The surface this binder covers, on a phosphohistidine phosphatase from Gammaproteobacteria, is made largely of loops, with aromatic side chains set among many charged ones. The binder is a helical miniprotein of 67 residues. Every structure and binding outcome here is a computational prediction, and none comes from an assay.

Target sequence: MTLKSLLLIRHAKSSWKDPSLTDLQRPLKKRGIRNAREMAERIGELKLEIQKIISSPARRAVQTLDEMADATGFGQDSVQIMPELYSFDYDDVIVSLKTLDDLWQSVAMVGHNPAITDAVNFLALEHIGNIPTCGIALLELDIDHWTDLRAGCARLQHYDFPKNDPHSDD

Starting binder: SEVEEAIAFFRRMKELADGKVAYLIQYGVFEMEELAEDGDDEEVLQLTRNFLKENPEKLEEVLKKAQ

Modelled complex:
């Protein structure tokens, strides 16, 4: 049995301060950059063997990957921009994932909410309300082919985000 | 407050929307809630303006229903 894996990443916190920018053009905030670097260290500690990284073309998604590169080892050679991932609808994410090369056993992707949260809940039958910015979800997929993605085909192996504090206040 | 009213309005629009428009509005709601949580009130208001500016046709019907 050959398992595939998928690391879903919601882009880091972005800025709304510049009214002249389109949504595609909005950059990360300074805090978003810090969070991306912190989460990259945590991703690096997972020792994942990511073969391919796919990303929304949105500046905030690309910047998130750029900030993560040093700690994760995500090389520019392995990054593919997929216009279809600039979507808030998880169906678009699932359709895009079904097109992936089956030789890629382990893939990371950077996208947007609600699509990322909904995709995790669909694939792993979870009930996460909102994956925070720069949150990550690692799925182990019980499929041989990406086209076989379906409800409940995954198990959520790891879920983390910048403010995941075991002594969280309410 | 103006921020709370903006968020409540977007939540009402989300309830009235379906399909792709509902996902778009939910994206806005999540962004507004997170900005407000961080105290970035002016950015909540800027988001509202940008959202309406960039999506006038998608939002027109829902805006009428929400008012």
């Amino acid at each position: 049995m050959t398992l595939k894996s998928l690391l879903l990443i919601r882009h880091a916190k972005s800025s709304w301060k510049d009214p002249s920018l389109t949504d595609l053009q909005r950059p990360l905030k300074k805090r978003g950059i810090r969070n991306a670097r912190e989460m990259a260290e945590r991703i690096g500690e997972l020792k994942l063997e990511i073969q391919k990284i796919i990303s929304s073309p949105a500046r905030r998604a690309v910047q998130t990957l750029d900030e993560m590169a040093d700690a994760t080892g995500f090389g520019q050679d392995s990054v593919q921009i997929m216009p279809e991932l600039y979507s808030f609808d998880y169906d678009d994410v699932i359709v895009s994932l079904k097109t992936l090369d089956d030789l890629w056993q382990s893939v990371a992707m950077v996208g947007h909410n609600p699509a990322i949260t909904d995709a995790v809940n669909f694939l792993a039958l979870e009930h996460i309300g909102n994956i925070p910015t720069c949150g990550i979800a690692l799925l182990e997929l019980d499929i041989d082919h990406w086209t076989d993605l379906r409800a409940g085909c995954a198990r959520l192996q790891h879920y983390d985000f910048p403010k995941n504090d075991p002594h969280s206040d309410d | 407050s103006e921020v709370e009213e903006a968020i409540a309005f977007f939540r009402r629009m989300k309830e009235l929307a379906d399909g792709k428009v509902a996902y778009l509005i939910q994206y806005g709601v999540f962004e507004m809630e997170e900005l407000a949580e961080d105290g970035d009130d002016e950015e909540v208001l800027q988001l509202t303006r940008n959202f309406l500016k960039e999506n006038p046709e998608k939002l027109e019907e829902v805006l009428k229903k929400a008012q």

The binder's second helix runs from the target's Asp89 and Phe88, past Pro114, Arg10 and Trp16, to Lys13 and Arg31. Its third helix follows the target loop from Trp16 to Pro19. Each round makes one swap in the best design so far, which at first is the starting binder.

The first round changes the binder's Asn50, which rests against the target's Trp16, to Gln. In this variant, predicted recognition of the target is far poorer than in the starting design. Gln50 still touches Trp16 and differs only by one methylene, so the contacts do not explain the drop. Asn50 stays.

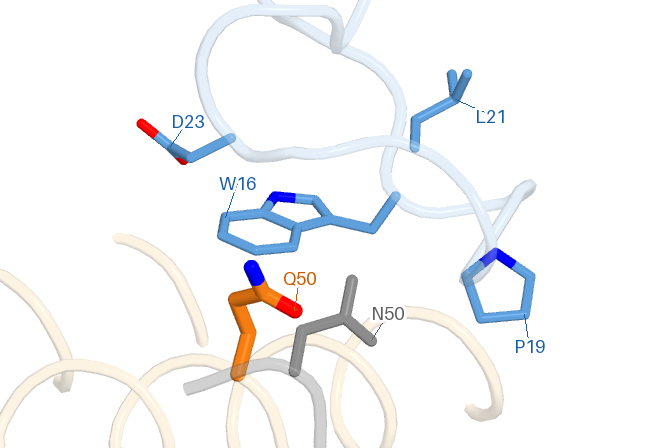
Asn50 to Gln near the target's Trp16, Pro19, Leu21 and Asp23, with the old side chain gray, the new one orange and target residues blue. Only one of the repeated predictions is pictured each time, with dashes for its possible hydrogen bonds; the text follows the consensus of the predictions, so the two can differ.

Next comes Glu43 to Leu, in the binder's third helix. The glutamate lies against the target's Trp16 and Lys17, hydrogen-bonds to the Trp16 backbone and forms a salt bridge with Lys29. The swap is predicted to leave the binder much less able to bind. Leucine keeps only the Trp16 contact. Elsewhere, the binder's Tyr27 and Asn50 leave Trp16, and its Glu34 loses a hydrogen bond to the target's Asn130. A hydrocarbon side chain probably cannot replace the polar links that held this loop.

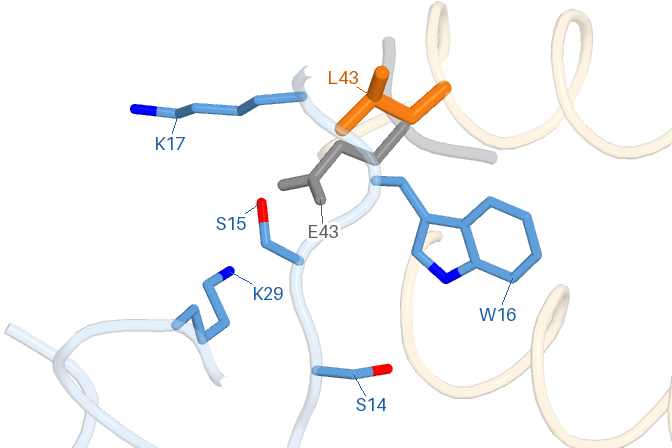
Glu43 to Leu, with the target's Ser14, Ser15, Trp16, Lys17 and Lys29.

The same Glu43, with its links to the target's Trp16, Lys17 and Lys29, now goes to Trp. Per the model, binding falls steeply relative to the best design so far. The large ring touches both Trp16 and Lys17, but the hydrogen bond and salt bridge are gone, and the binder's Tyr27 and Asn50 again leave Trp16. Both swaps suggest that the carboxylate matters more than bulk here, and Glu43 is kept.

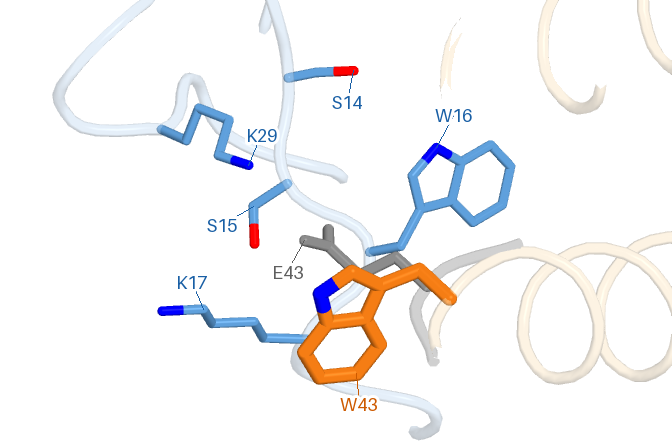
Glu43 to Trp, beside the target's Trp16, Lys17 and Lys29.

The following round takes the binder's Tyr27 to Lys. This second-helix tyrosine sits against the target's Trp16, Asp23 and Phe88 and hydrogen-bonds to Asp23, Arg26 and Arg60. Under this swap, predicted affinity drops sharply. The model cannot place the binder reliably, so there are no new contacts to read. Lysine likely suffers both from lacking the ring and from bringing a positive charge toward the target's arginines. Tyr27 remains.

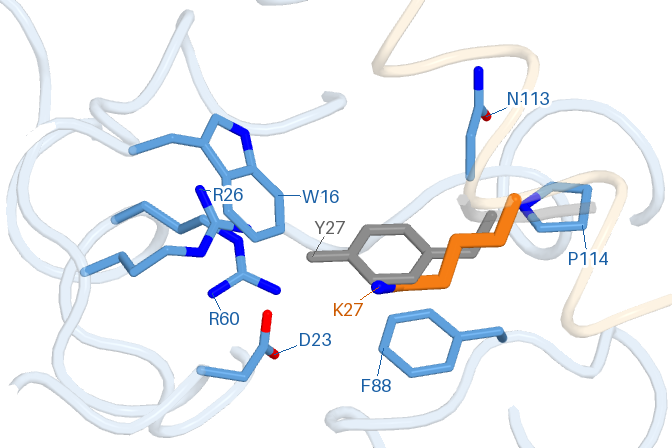
Tyr27 to Lys among the target's Trp16, Asp23, Arg26, Arg60 and Phe88.

Glu54, in a binder loop, becomes Met. The glutamate touches the target's Thr22 and hydrogen-bonds to the backbone of its Asp23. Modelled recognition is much poorer than in the best design so far. Methionine finds no lasting partner. Farther away, the binder's Tyr23 trades the target's Phe88 and Asp89 for Asp118, its Tyr27 gains Asn113 and Pro114, and its Lys20 loses a salt bridge to Asp92. Glu54, which stays, may be a tether that keeps the whole binder in register.

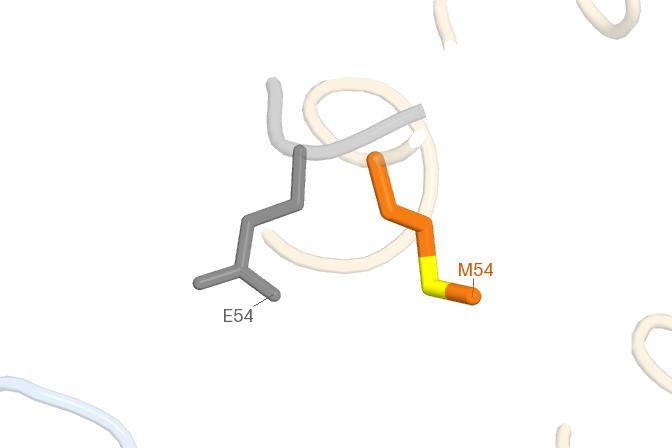
Glu54 to Met, with the old binder laid onto the new pose and no target residue near enough to draw.

Now the binder's Glu31 goes to Val. From the second helix, it forms a salt bridge with the target's Arg10 and both touches and hydrogen-bonds to Trp16. The variant is expected to be far less able to bind, and no dependable placement emerges. Valine is short and nonpolar, so it presumably leaves Arg10 and the Trp16 ring nitrogen without their partner. The swap is dropped.

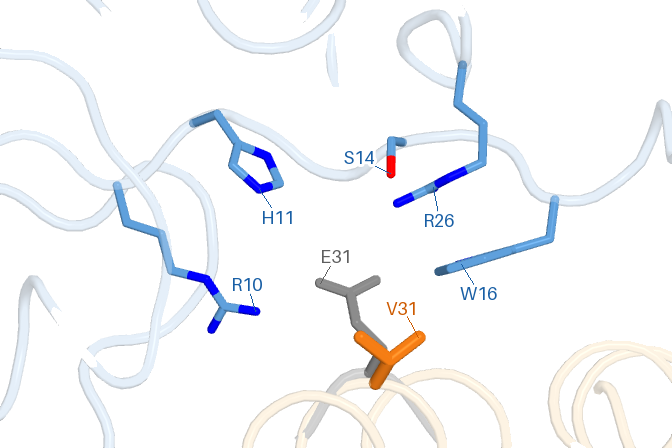
Glu31 to Val, with the target's Arg10, His11, Ser14, Trp16 and Arg26.

The next swap is Tyr23 to Gly, at a binder position that leans on the target's Phe88 and Asp89. Per the model, binding moves downward, though less than in the earlier rounds. Glycine only grazes the target's Phe88 and Pro114. Removing the side chain probably uncovers this patch, and glycine also tends to loosen a helix. Tyr23 is retained.

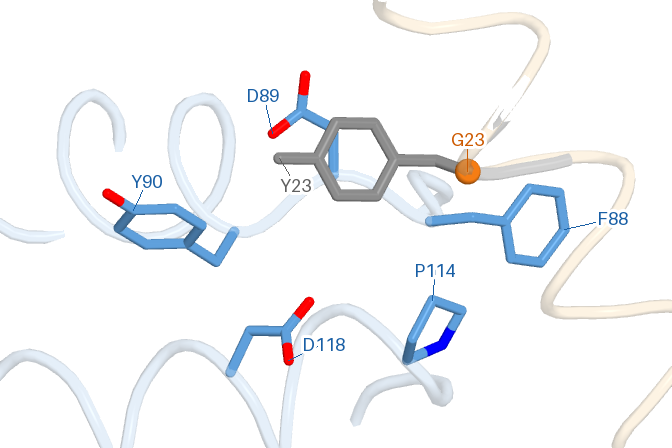
Tyr23 to Gly, near the target's Phe88, Asp89, Pro114 and Asp118.

Asp38, at the end of the binder's second helix, forms salt bridges with the target's Lys13 and Arg31, and this round makes it Trp. Computed affinity moves far downward, and the binder's position becomes uncertain. A bulky neutral ring seems a poor substitute for a small acid between basic side chains, although lost charge and crowding cannot be separated here. Asp38 stays.

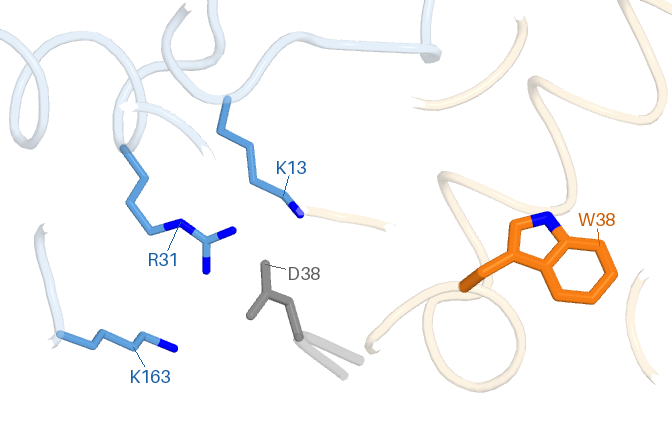
Asp38 to Trp, with the variant laid onto the earlier design's pose beside the target's Lys13, Arg31 and Lys163.

The binder's Glu31, partner of the target's Arg10 and Trp16, is next changed to Thr. Predicted recognition is far poorer than in the best design so far, again without a trustworthy pose. Threonine has roughly valine's shape plus a hydroxyl, so polarity alone appears insufficient. The site probably needs the reach or charge of glutamate, or both, and Glu31 is kept.

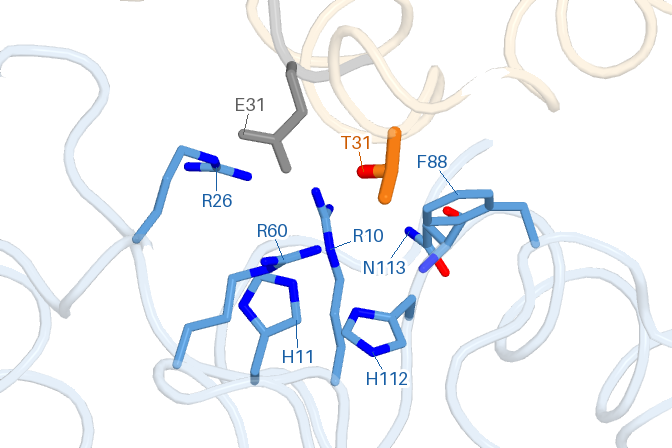
Glu31 to Thr, with the variant laid onto the earlier design's pose near the target's Arg10, Arg26, Arg60 and Phe88.

In the loop between the binder's second and third helices, Asp40 forms a salt bridge with the target's Lys29. The Asp40 to Glu variant is predicted to be about as able to bind as the best design so far. Glutamate makes the same bridge, probably because a loop and a flexible lysine can absorb the extra length. With nothing gained, Asp40 remains.

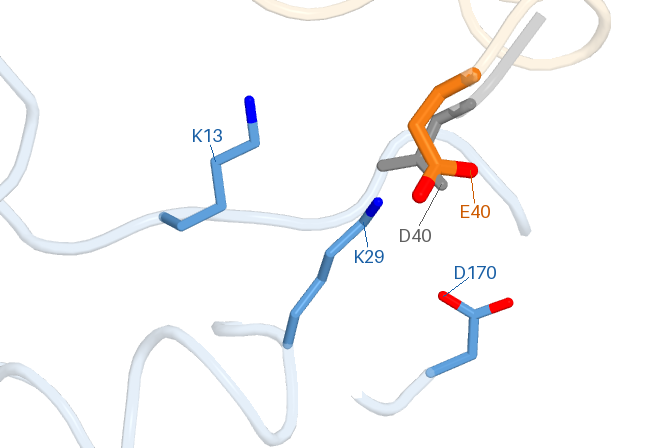
Asp40 to Glu, with the target's Lys13, Lys29 and Asp170.

The binder's Tyr23, against the target's Phe88 and Asp89, now becomes Lys. Per the model, binding moves neither clearly up nor down. Lysine keeps those contacts, reaches the target's Pro114 and forms a salt bridge with Asp118, while the binder's Gln46 and Lys53 let go of Pro19. Set beside glycine, this suggests that the position needs a side chain long enough to cover the patch, but not necessarily a ring. Tyr23 is carried on.

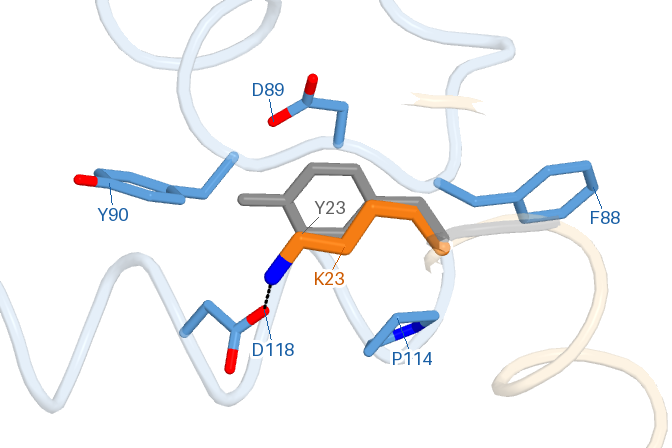
Tyr23 to Lys, near the target's Phe88, Asp89, Pro114 and Asp118.

Leu35 to Val alters a second-helix binder residue that lies against the target's Trp16. Under this swap, modelled affinity falls a long way. Valine merely brushes the target's Lys13 and Trp16. The binder's acids also rearrange: Glu31 gains the target's Arg26, Asp38 gains Lys29, Asp40 moves from Lys29 to Lys17, and Glu34 loses Asn130. The new salt bridges apparently cannot make up for a side chain too short to support the tryptophan, so Leu35 stays.

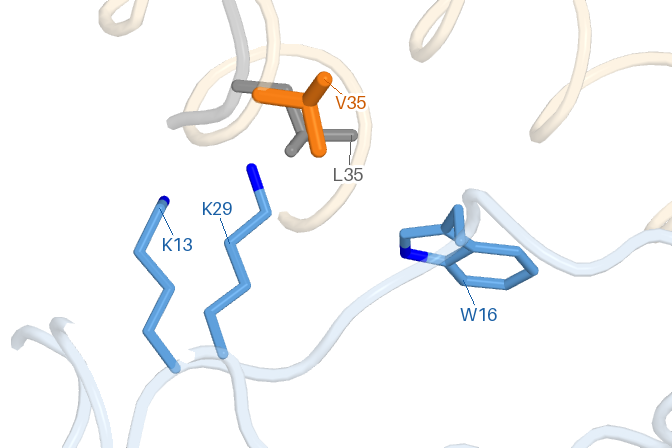
Leu35 to Val, with the target's Lys13, Trp16 and Lys29.

Leu47 also lies against the target's Trp16, from the binder's third helix, and it too is changed to Val. In this variant, predicted recognition is improved over the best design so far. Valine keeps the contact, and the binder's Gln46 now reaches Trp16 as well, while its Tyr27 leaves that ring and its Lys53 loses a backbone hydrogen bond to Pro19. A smaller side chain may let the third helix settle more comfortably around the tryptophan. Val47 is carried forward.

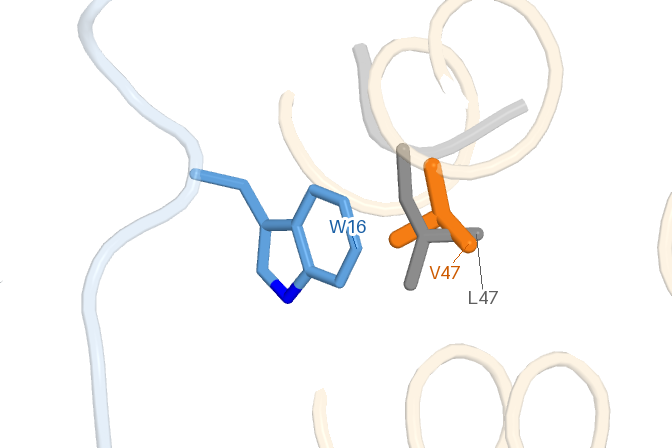
Leu47 to Val, beside the target's Trp16.

The binder's new Val47, touching the target's Trp16, then goes to Ile. This is expected to leave the binder much less able to bind. Isoleucine still meets Trp16, but the binder's Tyr23 slides from the target's Phe88 and Asp89 to Pro114 and Asp118, and its Lys20 loses Asp92, much as with Met54. Isoleucine branches like valine but is as large as leucine, so valine's advantage probably lies in its small size. Val47 is kept.

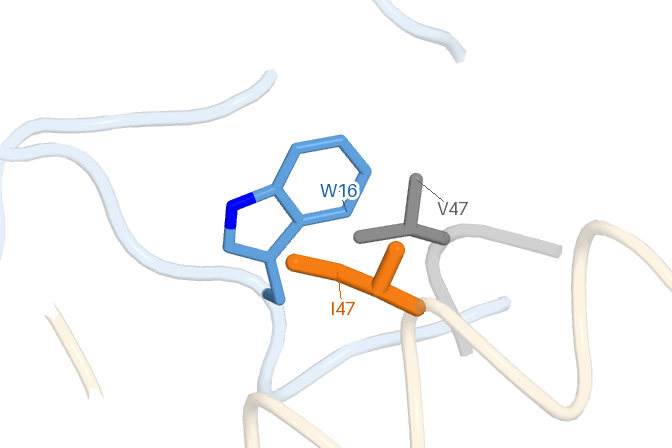
Val47 to Ile, beside the target's Trp16.

Asn50 to Gln is tried again, now with Val47 one helical turn away and the binder's asparagine still against the target's Trp16. Per the model, binding stays about level with the best design so far. Gln50 touches Trp16 and adds a hydrogen bond to the backbone of the target's Leu21. The contrast with the first round suggests that Val47 makes the longer amide easier to accommodate. Asn50 nevertheless stays.

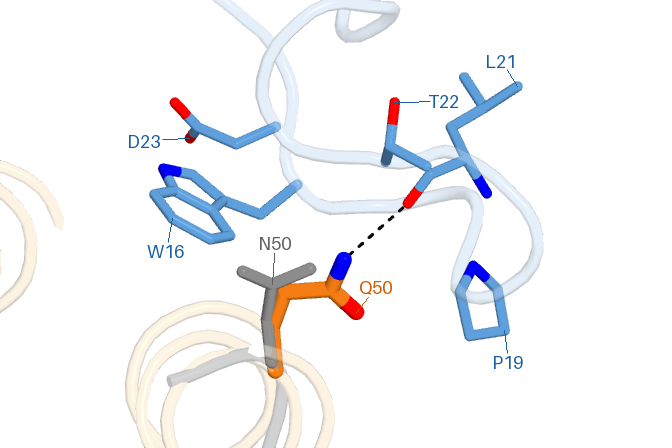
Asn50 to Gln in the Val47 design, with the target's Trp16, Pro19, Leu21, Thr22 and Asp23.

Asp40 to Glu is also repeated in the Val47 design, where the binder's aspartate still pairs with the target's Lys29. Predicted affinity hardly moves. The salt bridge again survives, suggesting that either acid serves, and Asp40 is retained.

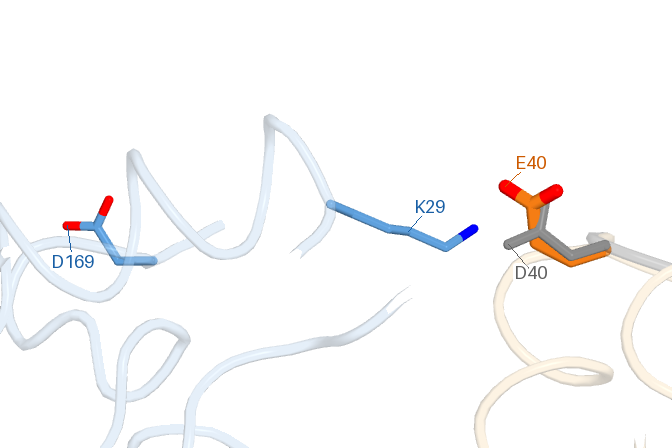
Asp40 to Glu in the Val47 design, with the target's Lys29 and Asp169.

Phe30, in the binder's second helix, lies across the target's Asn113, Pro114 and Asn130, and this round makes it Ile. Computed recognition is improved over the best design so far. Isoleucine keeps Asn113 and Pro114 but gives up Asn130. The contacts alone do not explain the gain, though a compact aliphatic group may fit beside the proline more easily than a rigid ring. Ile30 joins Val47.

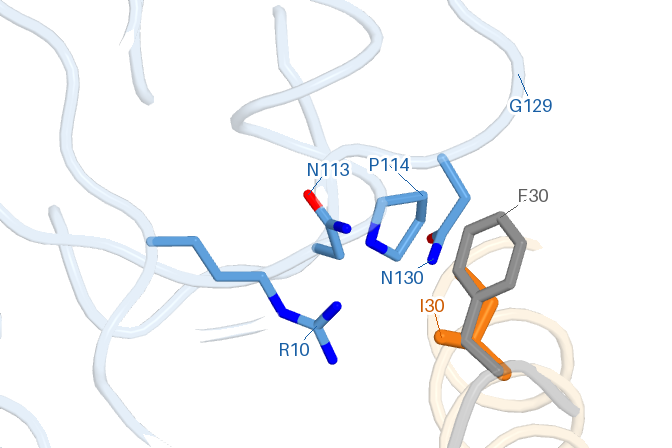
Phe30 to Ile, with the target's Arg10, Asn113, Pro114, Gly129 and Asn130.

With both swaps in place, the binder's Asn50, still beside the target's Trp16, again becomes Gln. The variant is predicted to be about as able to bind as the best design so far. Gln50 keeps Trp16 and again hydrogen-bonds to the target's Leu21 backbone. That bond may simply offset the cost of ordering a longer side chain, and Asn50 stays.

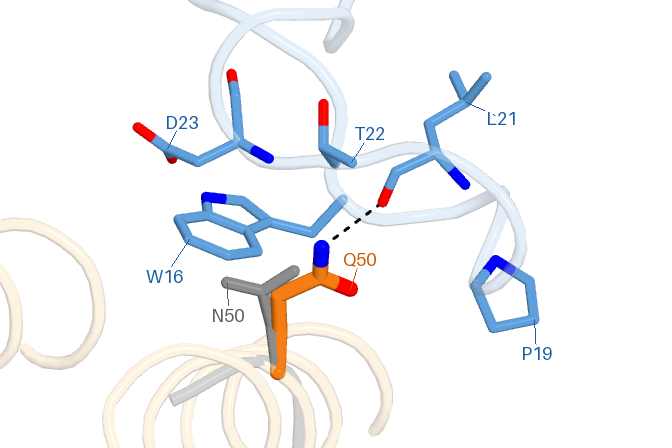
Asn50 to Gln in the Ile30 and Val47 design, with the target's Trp16, Pro19, Leu21, Thr22 and Asp23.

The best design overall carries Phe30 to Ile and Leu47 to Val. It is predicted to bind better than the starting binder, and its interface is modelled with confidence.

Final binder: SEVEEAIAFFRRMKELADGKVAYLIQYGVIEMEELAEDGDDEEVLQVTRNFLKENPEKLEEVLKKAQ

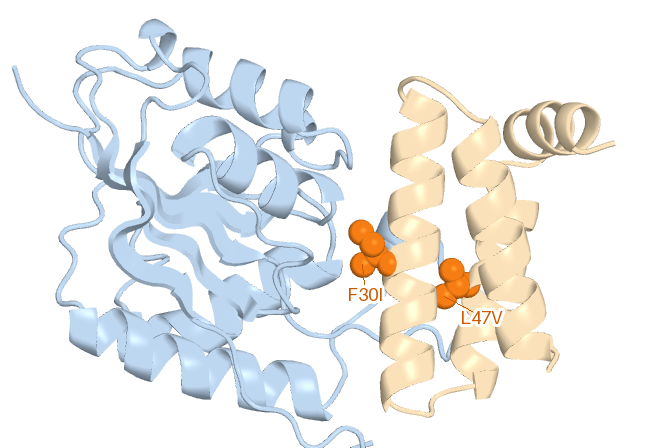
The final complex, with the target pale blue, the binder pale orange and the side chains that differ from the start as orange spheres.

The predictions favor a binder that closely surrounds the target's Trp16, with the binder's Leu35 supplying reach and its Val47 staying small. Around that fit, they favor acids facing the target's basic residues: Glu31 at Arg10, Asp38 at Lys13 and Arg31, and Glu43 with either acid at position 40 at Lys29. They also favor keeping the binder's Tyr27, whose ring and hydroxyl serve the target's Phe88, Asp23, Arg26 and Arg60, and its Glu54 as a backbone tether.

Against the target's Pro114, binder position 30 does better in the model with isoleucine than with phenylalanine. Position 23 accepts tyrosine or lysine, and position 50 accepts either amide once Val47 is present. The changes to avoid, on these predictions, are neutral replacements for the acids at binder positions 31, 38, 43 and 54, lysine at 27, glycine at 23, valine at 35 and isoleucine at 47.